Client: An exposed leucine on a helix sits at the heart of this site, on a TIGR00730 family Rossman fold protein.

The target sequence is: MTIRSCSVFCGSRPGHDPAHMQVARALGTALGEAGLTLVYGGGTAGLMGAVADATLLAGGTVKGIIPRFLEAQEILHEGVTDLEVTEDMPSRKARLFEEADAYVILPGGFGTFDEFMEVLVNRQLGLSQRPIIILNTNGWADPLIALLQATQAQGFADAGAETLYEVVTDVPSVMRRLKKPSRA

The starting 72-residue minibinder is: SEEKFKEIAEILGKDLLLVRLAVLGKRRPNLSIKQLLEIAERAGHKYSEEEVKEVLEKFSLEEVEEVIKEEV

Predicted starting complex, target first:
Amino acid sequence: MTIRSCSVFCGSRPGHDPAHMQVARALGTALGEAGLTLVYGGGTAGLMGAVADATLLAGGTVKGIIPRFLEAQEILHEGVTDLEVTEDMPSRKARLFEEADAYVILPGGFGTFDEFMEVLVNRQLGLSQRPIIILNTNGWADPLIALLQATQAQGFADAGAETLYEVVTDVPSVMRRLKKPSRA
Amino acid sequence: SEEKFKEIAEILGKDLLLVRLAVLGKRRPNLSIKQLLEIAERAGHKYSEEEVKEVLEKFSLEEVEEVIKEEV
């Protein structure tokens, strides 16, 4: 199947390296120019907001998925093309995973890692074949990748586990991957 | 596409981000000018309401309308 939508999992903070905000904006612009729908958590802050704003400014479609208890707070991005309100956080995650044909991981906090690990497990269990792409700007994900590799090397993940995710270092590489078909 | 935004910007003599913002406002009329300005501010640019309104008013120019006809 052609990839038509992409979830971006990332922090609600800009981080300390200005490259992360620059990459978030570049990714959002590329998604919008490619006609891909951005699916994301619905907020305005940090990398999360930067991806959404850049996608909108590039003429793209943005779908926000936010739990009810956050809807009334000032963090809601009112400019999104489509807004879905969910009952709770587990429902929000399920919808973020279901609505996207692919996942791109940017720097973030524990919530980003929670989302990444859940889609990774779903793919490991054969519940999804959707691509998982870590955009490893300036090596931010090196410790995470090292942990994943060590897990496999220590016998806690099967041979071929490294094929469950892809690591790239720039936005053009993300976009080249997103042009490949998603498996049904 | 980015090229369509650049073409509009050249016709209007305005910077690219302001044109992108105004095109977003034209395509999404439910967005207020305040919401458009907030998007620009998060991207590191501060425009006045007048600047955005000025660009929006010029979208009726025939040559700009032809560039806009296709989705941007």

How do they meet?

Consultant: Every structure and binding effect I describe is a computational prediction, not a measurement. That leucine is target Leu57, against which Leu17 and Leu21 of binder helix 2 rest. On either side, binder Arg20 and Arg42 form salt bridges with target Glu33 and Asp53, while binder Arg28 reaches a target loop at Val80. Each step modifies the baseline, meaning the best design so far.

Client: What does R20M/Q35R do to complex formation?

Consultant: It is predicted to be strongly disfavoured. In the baseline, binder Arg20 pairs with target Glu33, and Gln35 on binder helix 3 hydrogen-bonds to target Glu78. The variant has no reliable docking arrangement. Methionine cannot keep the salt bridge, but either change could be responsible.

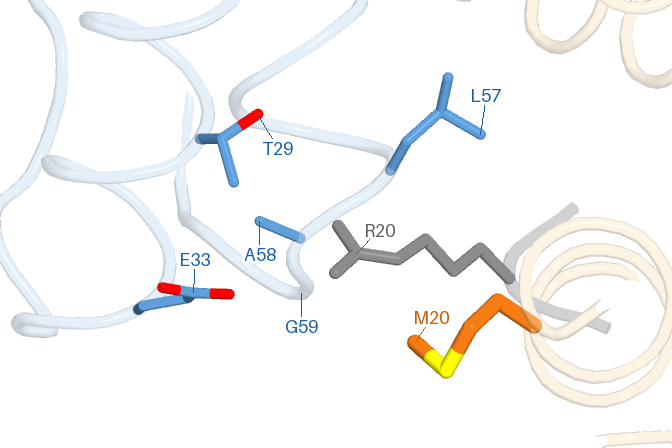
R20M overlaid on the earlier pose, with the old side chain gray, the new one orange, and target residues including Glu33 and Leu57 blue. Only one of the repeated predictions is pictured each time, with dashes for its possible hydrogen bonds; a bond that most other predictions lack is treated as absent in the text.

Client: How does predicted affinity respond to V64M?

Consultant: It rises, and Met64 joins the baseline. Neither side chain at this helix 5 position holds a target contact. Binder Arg27 gains a hydrogen bond to the backbone of target Gly59, so the benefit may be indirect.

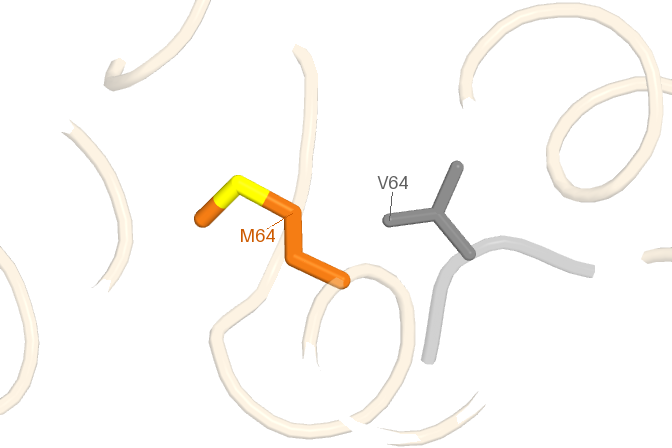
V64M, with the old binder overlaid on the new pose and no target residue near enough to draw.

Client: Does L24Y outperform the baseline?

Consultant: No, it is predicted to underperform badly. Leu24 on binder helix 2 nestles against target Leu56, whereas the tyrosine variant finds no convincing fit. The larger ring probably lacks room.

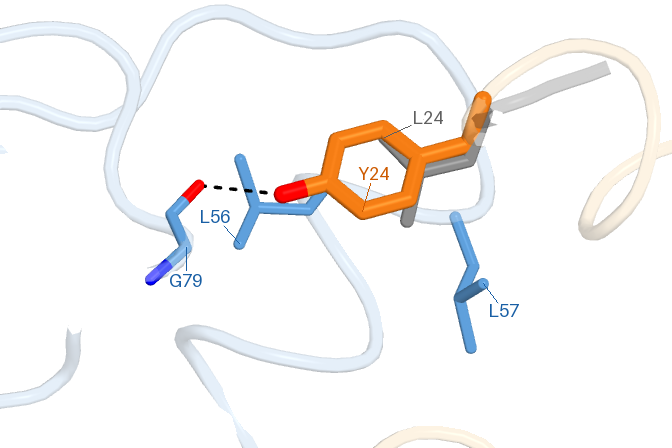
L24Y beside target Leu56, Leu57 and Gly79.

Client: If we introduce L17A, should the binder improve?

Consultant: Yes, a large improvement is expected, and Ala17 is kept. This helix 2 position goes from leaning on target Leu57 to grazing it, while binder Ala43 settles against target Asp53 and Ala54. Binder Arg27 and Gln35 lose their hydrogen bonds, and Ile39 leaves target Leu57. Trimming the leucine may let helix 3 seat better, outweighing those losses.

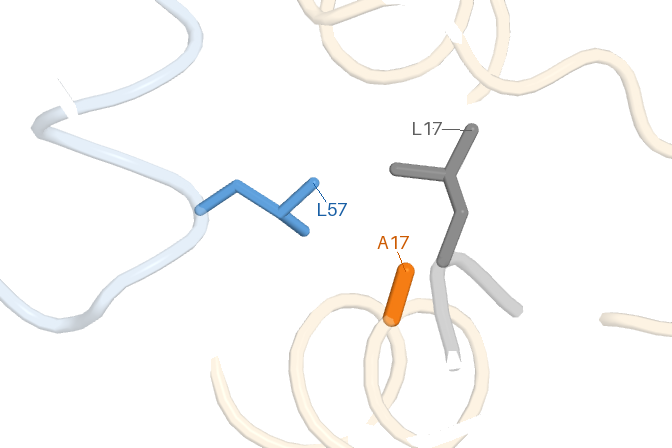
L17A beside target Leu57.

Client: Would F5K bind any differently?

Consultant: Essentially no differently, by prediction, so Phe5 stays. Neither residue engages the target from helix 1, and a new contact between binder Ala43 and target Leu57 brings no evident gain.

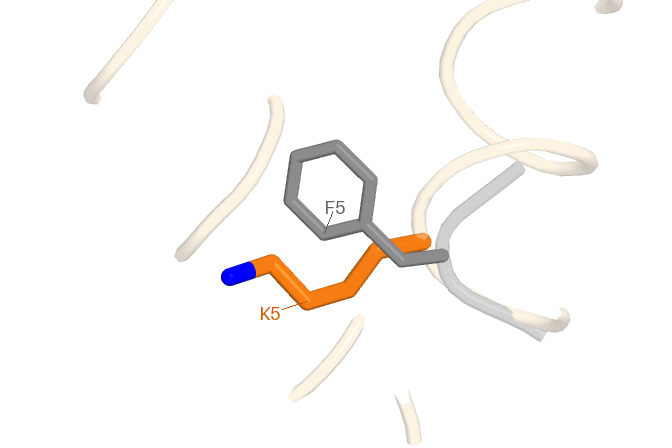
F5K, with no target residue within drawing range.

Client: Would you expect A43E to alter the complex's stability?

Consultant: Yes, I expect severe destabilisation. Ala43 on binder helix 3 lies against target Asp53 and Ala54, and with glutamate no dependable binding mode emerges. Crowding and repulsion from Asp53 are both plausible.

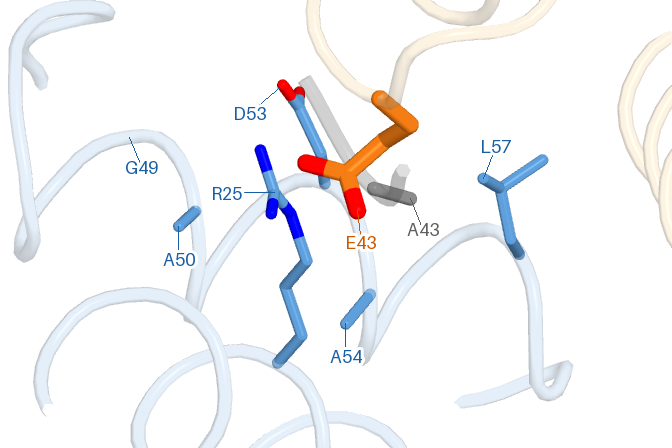
A43E facing target Arg25, Asp53, Ala54 and Leu57.

Client: How does A43V/H45K affect complex formation?

Consultant: It is predicted to be heavily disfavoured. The baseline has Ala43 tucked against the target helix and its loop residue His45 brushing target Leu57; the variant cannot be placed with confidence. Branched valine may be too bulky, though lysine could share the blame.

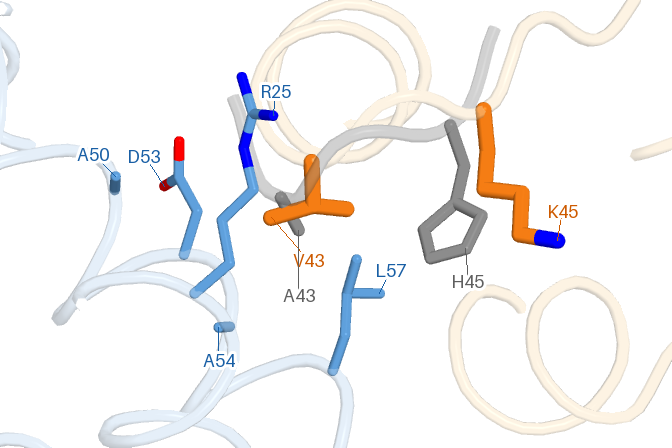
A43V/H45K near target Asp53, Ala54 and Leu57.

Client: What happens to predicted affinity with R28T?

Consultant: It falls sharply. The binder's loop residue Arg28 hydrogen-bonds to the backbone of target Gly79 and Val80, while threonine, presumably too short, makes no lasting contact. Binder Leu31, Gln35 and Ile39 gain contacts along that target loop without making up the difference.

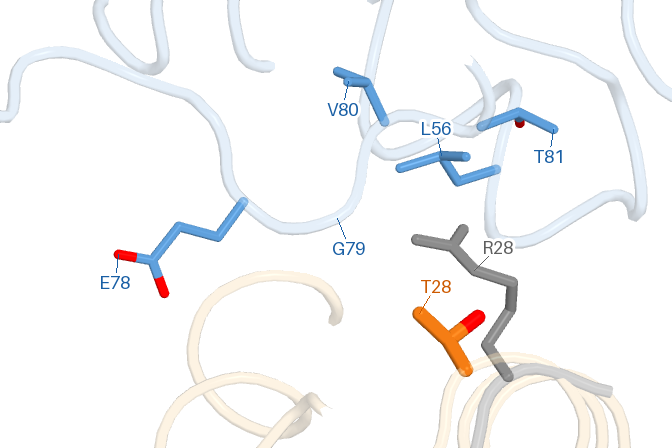
R28T opposite target Gly79, Val80 and Thr81.

Client: Does G44A bind better than the baseline?

Consultant: No, it is predicted to do far worse. Gly44, in a binder loop, only skims target Arg25, whereas alanine presses against it. That contact alone does not explain the drop; perhaps the turn after helix 3 needs a backbone shape that glycine adopts more easily.

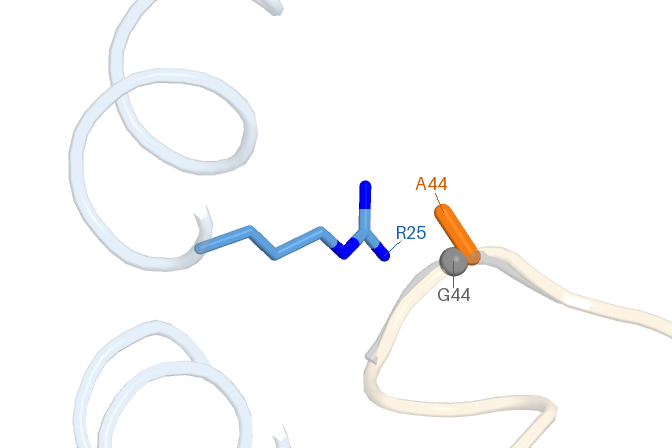
G44A beside target Arg25.

Client: Should we expect improvement from N30D/E50K?

Consultant: Yes, improvement is expected, and both enter the baseline. Neither binder position, 30 in a loop or 50 on helix 4, has a persistent target contact before or after. Binder Ala43 adds a contact with target Leu57, but F5K does that without benefit, so the cause is unclear and neither change earns sole credit.

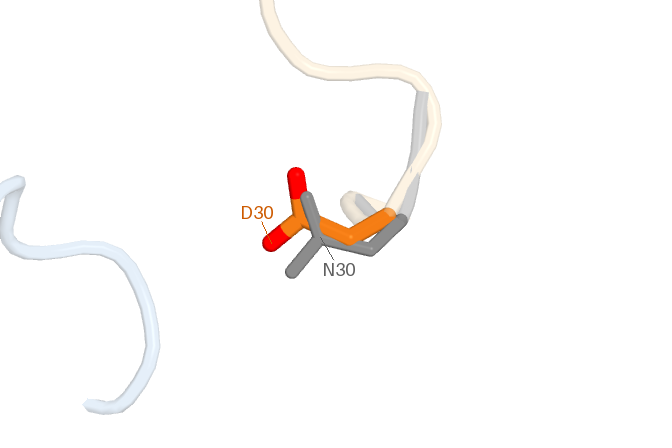
N30D, with no target residue close enough to show.

Client: Would R28L change how the binder holds the target?

Consultant: Yes, modelled binding is much weaker. Leucine touches target Gly79, but its side chain cannot donate arginine's hydrogen bonds, and binder Arg20 loses its packing against target Glu33. Together with R28T, this suggests that the target loop needs a long hydrogen-bond donor.

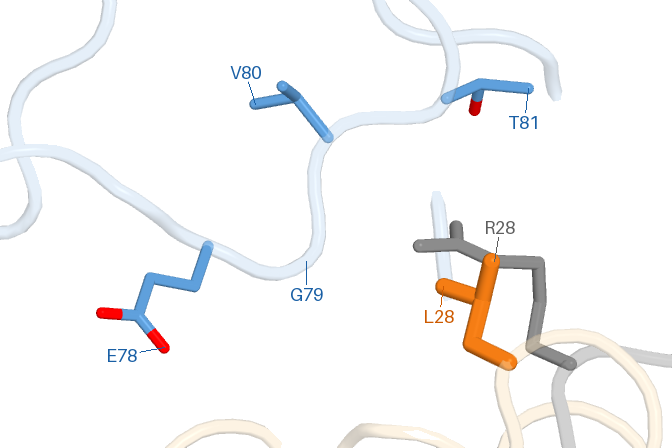
R28L opposite target Glu78, Gly79, Val80 and Thr81.

Client: Would H45Y stabilise or destabilise the complex?

Consultant: It is predicted to destabilise it. Tyrosine in this binder loop lies against target Leu57, which histidine scarcely reaches. The contacts do not explain the decline.

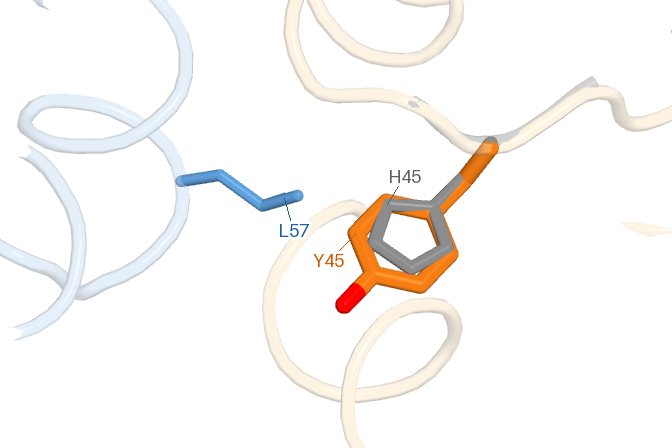
H45Y beside target Leu57.

Client: What is the outlook for complex formation with Q35N/A43F?

Consultant: It is predicted to be strongly disfavoured. On binder helix 3, Asn35 turns a faint contact with target Glu78 into a hydrogen bond, while Phe43 keeps target Ala54 and Leu57 but trades Asp53 for Arg25. Binder Arg27, Ile39 and Arg42 gain contacts, and Arg20 loses packing against target Glu33. The ring may shift the binder's seating, though the two changes are not separated.

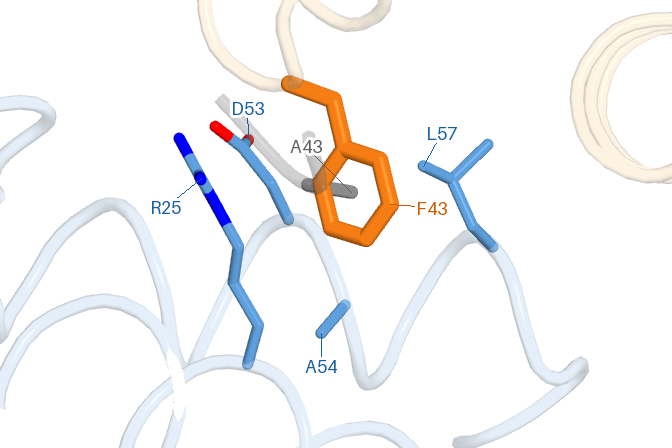
A43F among target Arg25, Asp53, Ala54 and Leu57.

Client: How does predicted affinity move with A43W?

Consultant: It drops steeply. Alanine fits against target Asp53, Ala54 and Leu57, but tryptophan leaves the binder without a credible placement. Every larger residue tried here comes with a heavy loss, suggesting very little room.

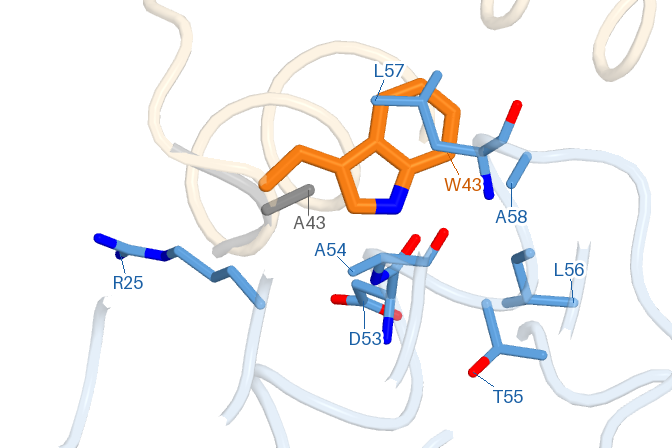
A43W overlaid on the earlier pose, near target Asp53, Ala54 and Leu57.

Client: Does I39N/E41W outperform the baseline?

Consultant: No, it is predicted to fall far short. On binder helix 3, Ile39 rests on target Asp53 and Glu41 just reaches target Arg25; the variant's docking is uncertain. Losing isoleucine's nonpolar surface could be the cause, as could adding tryptophan's bulk.

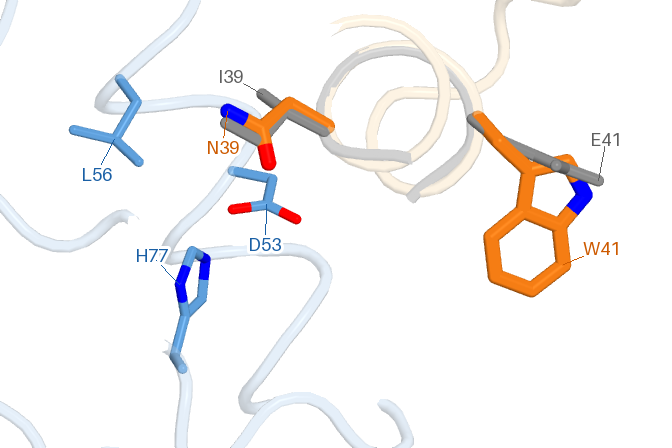
I39N/E41W overlaid on the earlier pose, near target Asp53, Leu56 and His77.

Client: If we introduce R20E, should the binder improve?

Consultant: No, expect a large decline. Arg20 on binder helix 2 lies along target Leu57 and Ala58 and pairs with Glu33. Glutamate keeps only the Leu57 contact and is probably repelled by Glu33. A regained hydrogen bond from binder Gln35 to target Glu78 does not compensate.

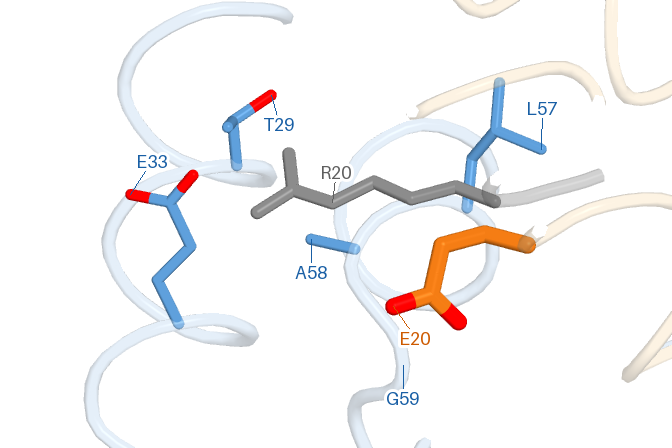
R20E near target Glu33, Leu57 and Ala58.

Client: Would L31K bind any differently from the baseline?

Consultant: Yes, far more weakly, according to the prediction. The binder's loop residue Leu31 hardly meets target Gly79, yet lysine yields no trustworthy bound arrangement. So slight a contact explains little; leucine may instead support the loop carrying binder Arg28.

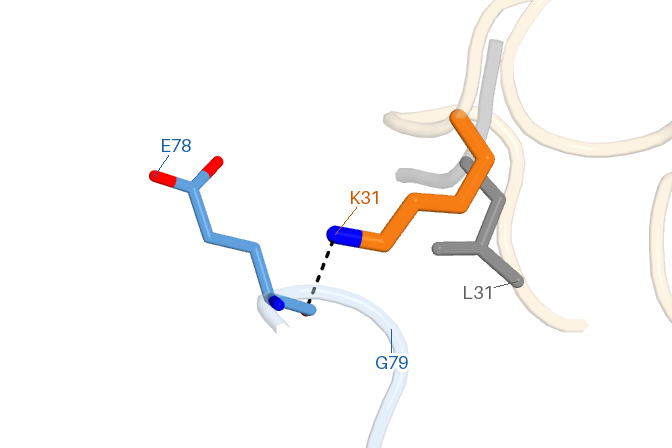
L31K beside target Glu78 and Gly79.

Client: Which design comes out best overall?

Consultant: The one carrying L17A/N30D/E50K/V64M, which is predicted to bind far better than the start and has a confidently modelled interface.

Its sequence is: SEEKFKEIAEILGKDLALVRLAVLGKRRPDLSIKQLLEIAERAGHKYSEKEVKEVLEKFSLEEMEEVIKEEV

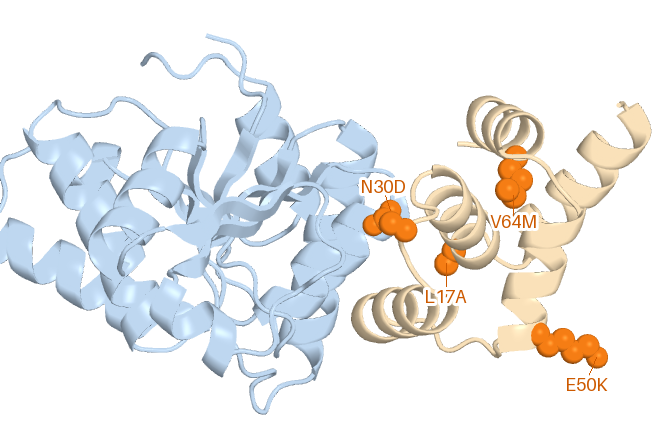
The final complex, with the target pale blue, the binder pale orange, and the L17A/N30D/E50K/V64M side chains as orange spheres.

Client: What does this target want from a binder?

Consultant: The predictions favour a close-fitting nonpolar centre ringed by arginines. Binder Leu21 and Leu24 cover target Leu57 and Leu56, while binder Ile39 and Ala43 lie against the same target helix around Asp53. Position 20 needs a long, positive side chain for target Glu33, and position 28 a long hydrogen-bond donor for the backbone of target Gly79 and Val80. Binder Arg42 pairs with target Asp53, although neither it nor Leu21 is varied here.

They also favour small binder residues where the fit appears tight: alanine at 17 and 43, and glycine at 44. They argue against extra bulk there, tyrosine at 24 or 45, acids at 20 or 43, and lysine at 31. On this surface, an added contact need not mean better predicted binding.